Engineer: The target is molybdenum cofactor biosynthesis protein MoaE.

Target sequence: MNSVLELVDIVYEPIDPGRLEATRRPCDGAAVTFFGRVRGYADDARSIAALSYESYEPMARAELGAIAREARERYGDVNVAIVHRVGDVLPGEISVGIVVSAAHRAAAFDACRYAIEEVKRRAPIWKKERYADGASAWKENSAP

Starting nanobody: EVQLVESGGGLVQAGGSLRLSCVASGITISGHALAWYRQPPGNERDWVATIVVSRTFYADSVKGRFTVSRDNAKNTLYLQMNSLEPEDTATYYCWDFDAKIWGQGTLVTVSS

Predicted complex (target, then binder):
Amino acid sequence: MNSVLELVDIVYEPIDPGRLEATRRPCDGAAVTFFGRVRGYADDARSIAALSYESYEPMARAELGAIAREARERYGDVNVAIVHRVGDVLPGEISVGIVVSAAHRAAAFDACRYAIEEVKRRAPIWKKERYADGASAWKENSAP
Amino acid sequence: EVQLVESGGGLVQAGGSLRLSCVASGITISGHALAWYRQPPGNERDWVATIVVSRTFYADSVKGRFTVSRDNAKNTLYLQMNSLEPEDTATYYCWDFDAKIWGQGTLVTVSS
């Protein structure tokens, strides 16, 4: 018998990979992990001091929950954990973590890909890049 | 002096439309992230919509009825409100995420 250990959250503190990993179920033989990390340099090579994430958190949590539910509807018996950090996130730190676990690898990969693409497309989370020179710019999510 | 000034509020019957404007002065809003909030009588200020770069986000309660937009040349943020309901009655405020300032508000009253 499989229980669902859904975890969706918006946090201000560094994302703990162990919290995400703890959602794996005894029946899950495969897990796929995605971490979005803040890069040290922007696409134009400017040095990044931080990314500042803003969100309307109640709706962001609701969208993350909906995405996790959709992944289970589409890909079967998968367990999906999604945590997004908001506030200031430093280079190298995790801004979004996703762990999908399942009996077998195909469902885990497919559900994880679905989850991250939908988070980027739908969640009311927006980010400002702050550069070492003091400049800043709001950025859209990158193409897949 | 840096300020945001909302206008376009008023009394409208349910089902009607209004367009709100938020004009910035003392700053240029091009490149800023901007939002509309509303405060119903006797309640806390609630998020309505955000525009950042080319992306827009809407609260579930207004999705499909309200449209946020901007005109950088006029230094103005807009909220087009269609299919208004009595529950939309509130003072509407604009917010600039970069400057971290609120406007003074414009009252919208939707009567049945």

Analyst: All structures and changes in binding discussed here are predictions, not measurements.

Engineer: Numbering sequentially along each chain, the first nanobody mutation is H to V at position 32, in CDR1. What happens?

Analyst: H32 only grazes the target's W138. Computed binding stays about level, so the starting design remains the parent. Valine makes the same glancing contact.

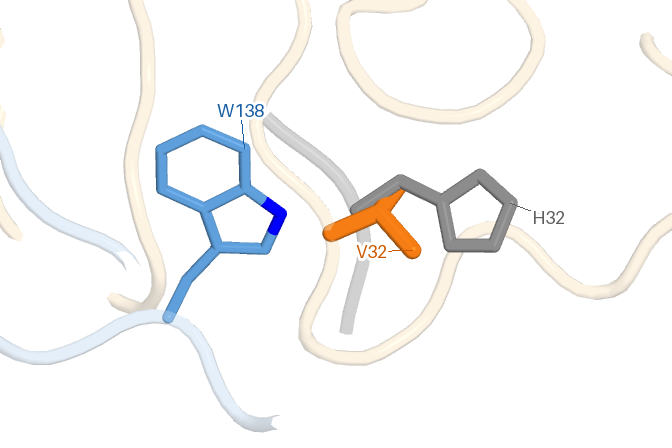
H to V at position 32 beside target W138, with the old side chain gray, the new one orange and the target blue. Dashes in these pictures mark polar contacts in a single prediction; a bond that most other predictions lack is treated as absent in the text.

Engineer: What about T to W at position 50 with F to R at position 57?

Analyst: Both CDR2 residues rest on target W126, and F57 also covers A123 and P124. The predicted loss is large, and no reliable pose emerges. Tryptophan may crowd this nonpolar patch, or arginine's charge may suit it poorly.

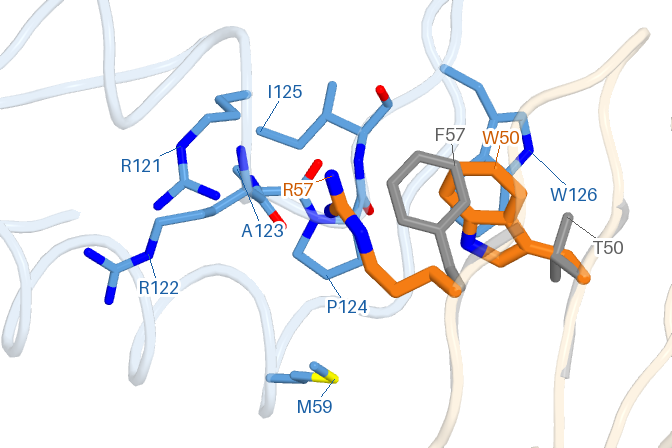
T to W at position 50 and F to R at position 57, overlaid on the parent's pose near target A123, P124 and W126.

Engineer: Next come R to Y at position 55, Y to M at 58, A to Y at 59 and D to N at 98.

Analyst: R55 hydrogen-bonds to the backbone of target R121 and lies against E140, while Y58 and A59 skim target M59. D98 forms a salt bridge with target K128, and both hydrogen-bonds to and leans on W138. Computed binding goes down. Y55 bonds to the backbone of target N141 instead, Y59 reaches target Y56, and binder V53 leaves W138. N98 keeps only the hydrogen bond, so the missing salt bridge is one plausible cause.

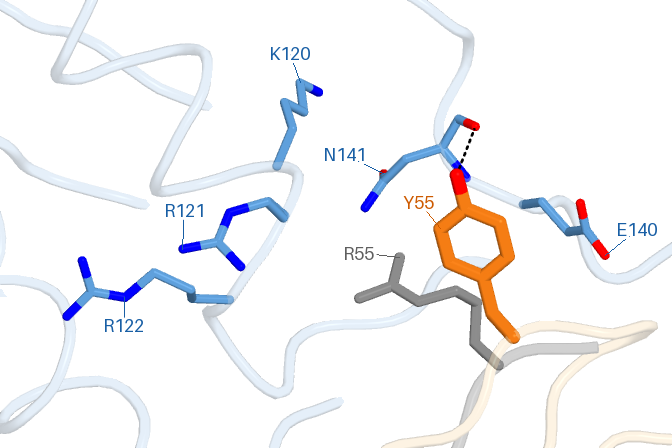
R to Y at position 55, with target R121, E140 and N141.

Engineer: And A to V at position 33 alone?

Analyst: A33, in CDR1, sits against target W138. Computed binding falls sharply, leaving no dependable pose. Valine branches right beside the backbone, where there may be little room.

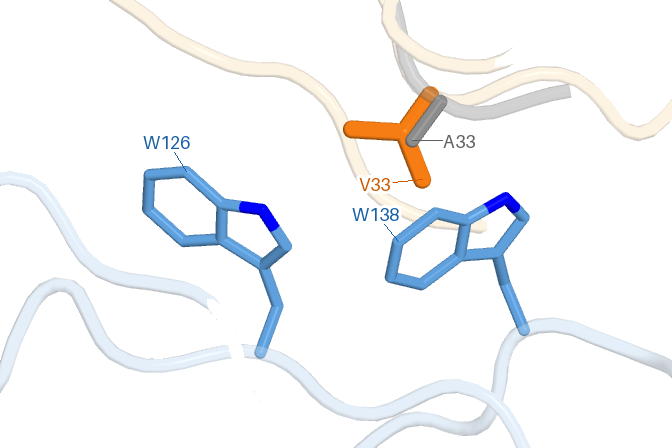
A to V at position 33, with target W126 and W138.

Engineer: How does G to P at position 31 fare?

Analyst: G31 just brushes target W138. There is no real predicted change, and the parent stays. Proline is equally peripheral, and the loop appears to tolerate its rigidity.

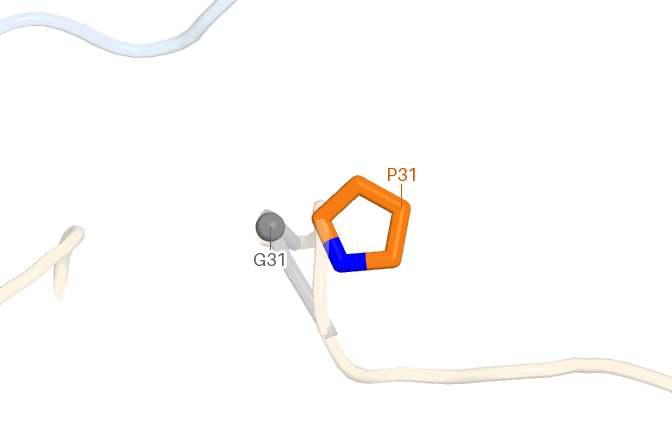
G to P at binder position 31.

Engineer: What about A to L at position 33 with Y to L at position 58?

Analyst: A33 touches target W138, and Y58 hardly reaches target M59. This is a predicted gain, and the design becomes the parent. L33 spans target E54, W126 and W138, while L58 stays marginal. Binder R55 adds a backbone hydrogen bond to target E140, though binder V52 and F97 come off W138. Leucine branches farther out than valine and may fill the space between the tryptophans without crowding, but its effect isn't isolated.

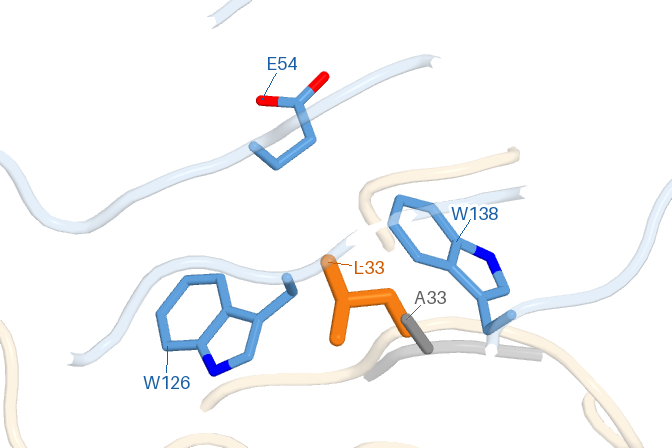
A to L at position 33, with target E54, W126 and W138.

Engineer: From that parent, what do L to K at position 33 and F to N at position 97 do?

Analyst: L33 contacts target E54 and both tryptophans, and F97, in CDR3, also meets E54. Computed binding drops. K33 still touches the tryptophans and forms a salt bridge with E54, N97 hydrogen-bonds to E54, and among other shifts binder W47 loses target W126. The new polar pairs may not repay the cost of shedding water.

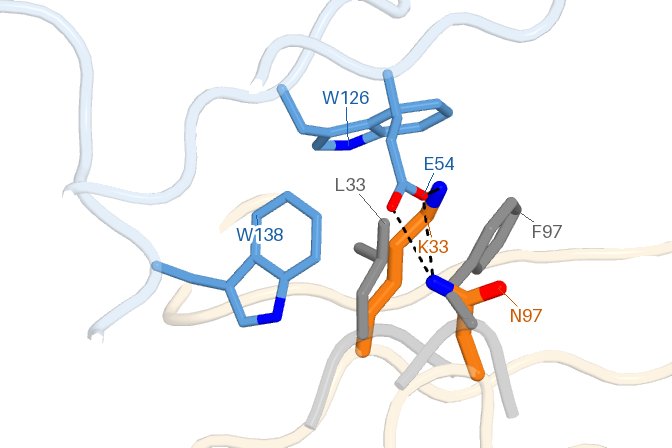
L to K at position 33 and F to N at position 97, with target E54, W126 and W138.

Engineer: And L to V at position 33 with F to M at position 57?

Analyst: L33 lies against target E54, W126 and W138, and F57 against A123, P124 and W126. A large predicted loss follows, without a trustworthy pose. Valine at 33 was already damaging alone, so this says little about methionine.

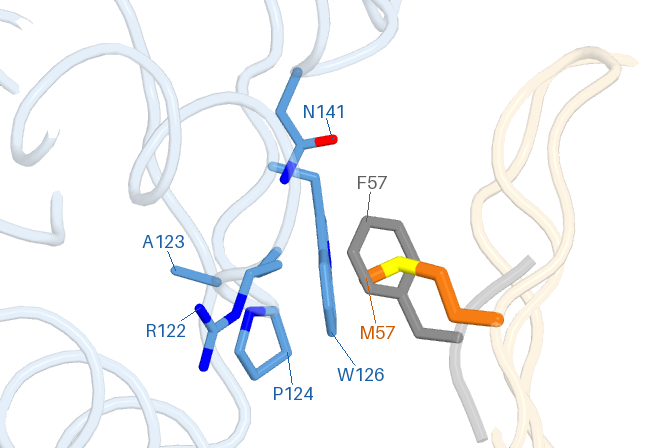
F to M at position 57, with target A123, P124 and W126.

Engineer: What does V to R at position 53 do?

Analyst: V53, in CDR2, nestles against target W138 and E140. Computed binding goes down. Arginine hydrogen-bonds to the backbone of W138 but brings its positive charge near target K139, and that repulsion may outweigh the bond.

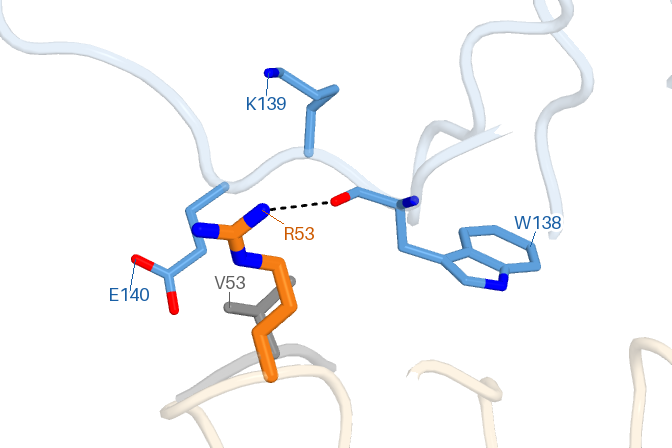
V to R at position 53, with target W138, K139 and E140.

Engineer: The next design has R to I at position 55 and F to Y at position 97.

Analyst: R55 hydrogen-bonds to target R121 and E140, and F97 touches target E54. The result is a steep predicted loss. I55 rests on E140 with neither bond, while Y97 contacts target E54 and W126. The lost bonds are the likelier cause, though the mutations come together.

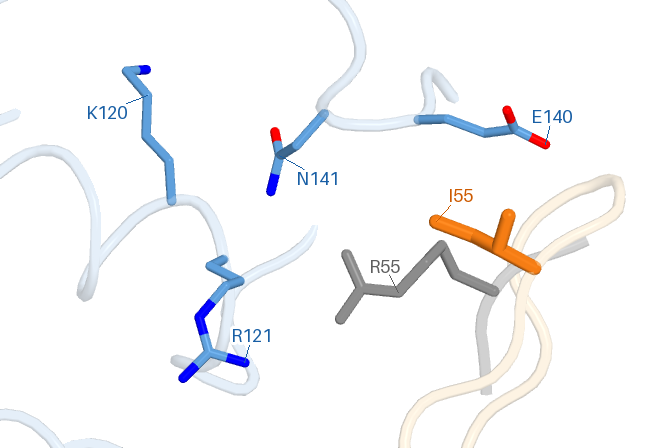
R to I at position 55, with target R121 and E140.

Engineer: How about L to R at position 33 with D to T at position 98?

Analyst: L33 sits among target E54, W126 and W138, while D98 engages K128 and W138. Computed binding goes far down, and the pose is uncertain. Arginine may fit poorly by the tryptophans, and threonine has no charge to offer K128.

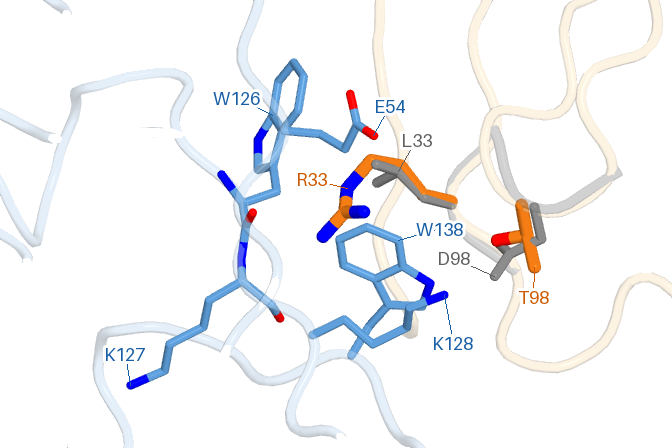
L to R at position 33 and D to T at position 98, overlaid on the parent's pose near target E54, W126, K128 and W138.

Engineer: And L to D at position 33 by itself?

Analyst: It replaces the same leucine contacts with target E54, W126 and W138. The predicted loss is again large, with no credible pose. Aspartate probably gives up nonpolar packing while placing a negative charge near E54.

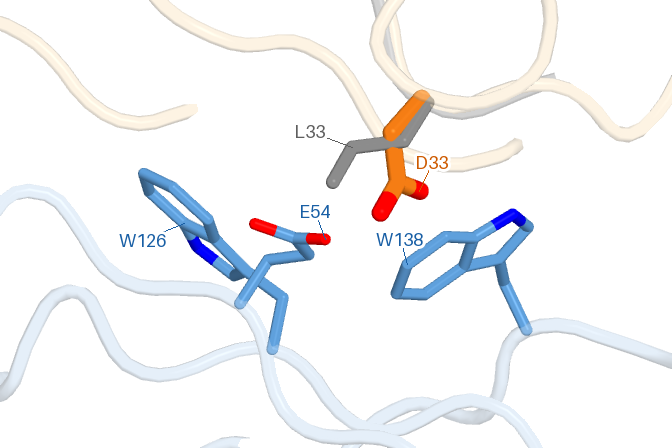
L to D at position 33, overlaid on the parent's pose near target E54, W126 and W138.

Engineer: What about D to S at position 98?

Analyst: D98 pairs with target K128 and both bonds to and presses against W138. Computed binding drops heavily. Serine retains only the hydrogen bond to W138, which suggests that the salt bridge, the packing or both matter greatly.

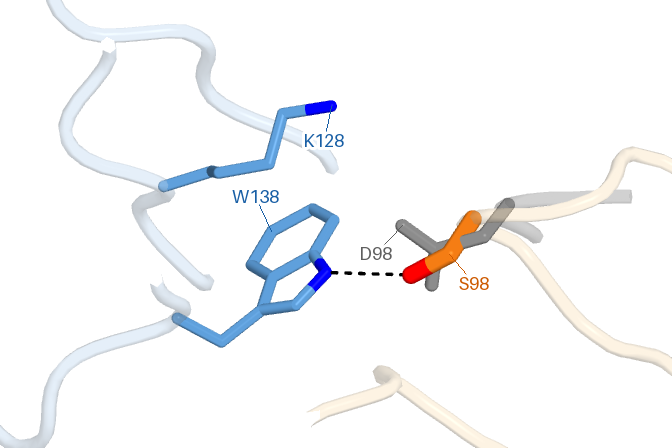
D to S at position 98, with target K128 and W138.

Engineer: Next is G to T at position 31.

Analyst: G31 is at the fringe of target W138. Computed binding goes up, and T31 is carried into the new parent. Threonine itself still scarcely touches W138, but binder V53 now also meets target K139. The effect may be indirect, since T31's own contacts don't explain it.

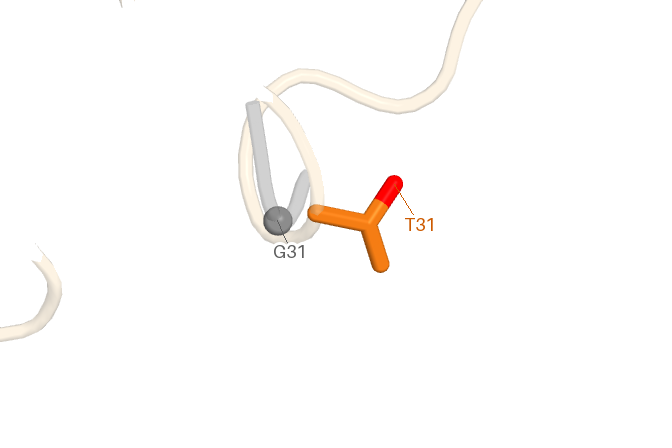
G to T at binder position 31.

Engineer: Now V to N at position 52, R to K at 55, L to F at 58 and F to Y at 97?

Analyst: In this parent, V52 touches target W126, R55 bonds to target R121 and E140, L58 skims target M59, and F97 meets target E54 and W126. Together they give a predicted gain, making this the parent. N52 keeps W126 and adds a hydrogen bond to the backbone of target K139. K55 preserves both bonds but no longer packs against E140, F58 remains marginal, and Y97 touches only E54. The added bond may help, though no mutation can be credited alone. Tyrosine's acceptance here also points toward I55 in the earlier loss.

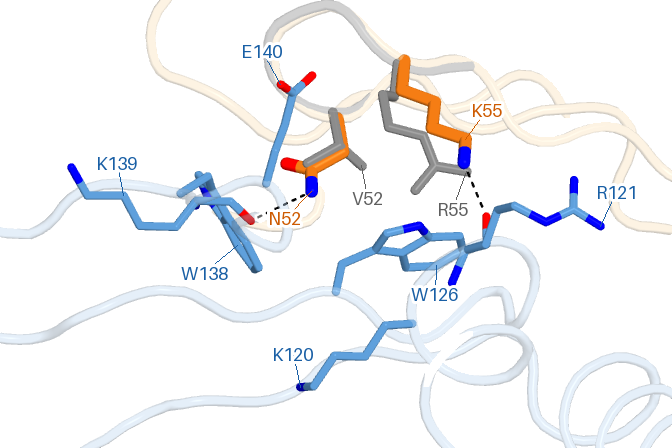
V to N at position 52 and R to K at position 55, with target R121, W126, K139 and E140.

Engineer: What about T to S at position 31, F to L at 57, F to W at 58 and D to R at 98?

Analyst: T31 and F58 only brush the target, F57 covers its A123, P124 and W126, and D98 holds its K128 and W138. Computed binding plunges, and no pose is reliable. Arginine could repel K128, and leucine may cover less than phenylalanine, but their shares can't be separated.

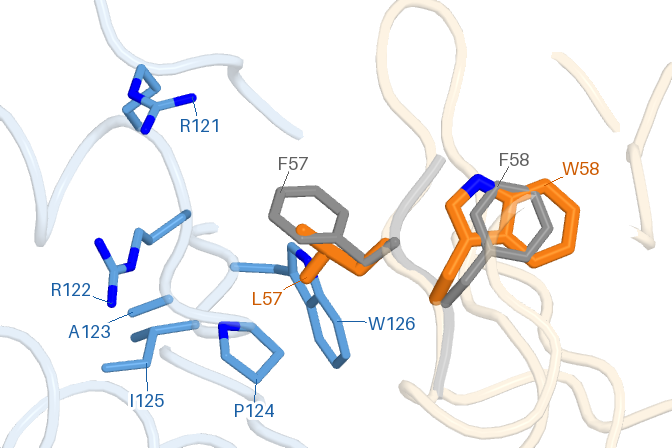
F to L at position 57 and F to W at position 58, overlaid on the parent's pose near target A123, P124 and W126.

Engineer: And Y to P at position 97?

Analyst: Y97 lies against target E54. This brings a large predicted loss. Proline still touches E54, but binder L33 loses its contact there and binder K100 loses a salt bridge to it. Proline's constrained backbone may reshape CDR3.

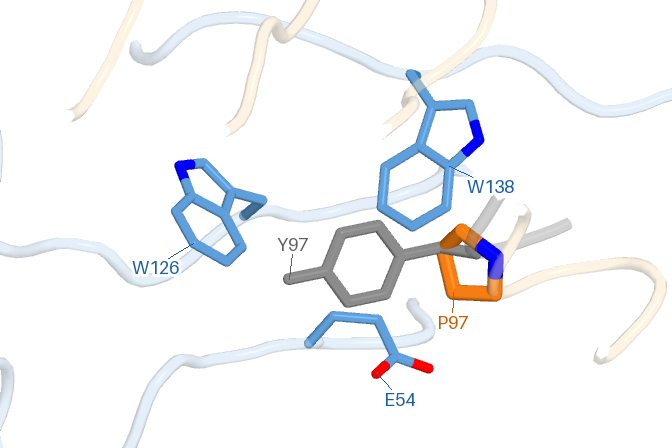
Y to P at position 97, with target E54, W126 and W138.

Engineer: Which design is best overall?

Analyst: The one carrying T31, L33, N52, K55, F58 and Y97. Its computed binding is far above the start's, and its interface is confidently predicted.

Final nanobody: EVQLVESGGGLVQAGGSLRLSCVASGITISTHLLAWYRQPPGNERDWVATINVSKTFFADSVKGRFTVSRDNAKNTLYLQMNSLEPEDTATYYCWDYDAKIWGQGTLVTVSS

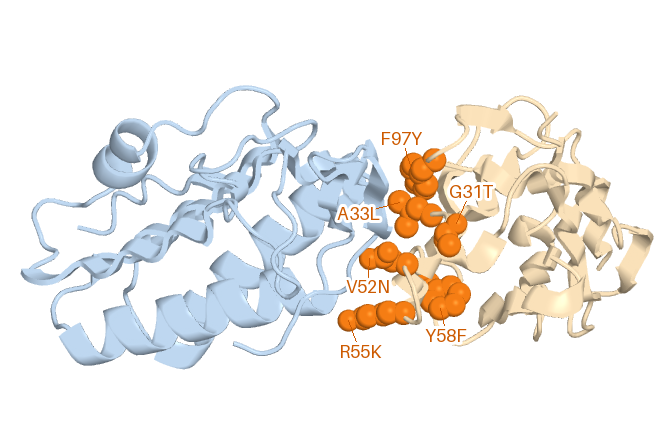
The whole final complex, with the target pale blue, the binder pale orange and side chains that differ from the start as orange spheres.

Engineer: So what does this target want from a binder?

Analyst: The predictions favor nonpolar cover for its W126 and W138, surrounded by polar contacts. On the binder, that means leucine at 33, valine at 53 and phenylalanine at 57, with W47 and T50 also against W126. They favor aspartate at 98 for target K128, and lysine or arginine at 55 for the backbone of target R121. Binder N52 and S54 add hydrogen bonds to target K139 and E140, while an aromatic residue at 97 and K100 meet target E54.

They disfavor valine or aspartate at 33, arginine at 53, proline at 97 and giving up D98. Designs with a positive charge at 33 or a replacement for F57 also lose computed binding, though always alongside other mutations.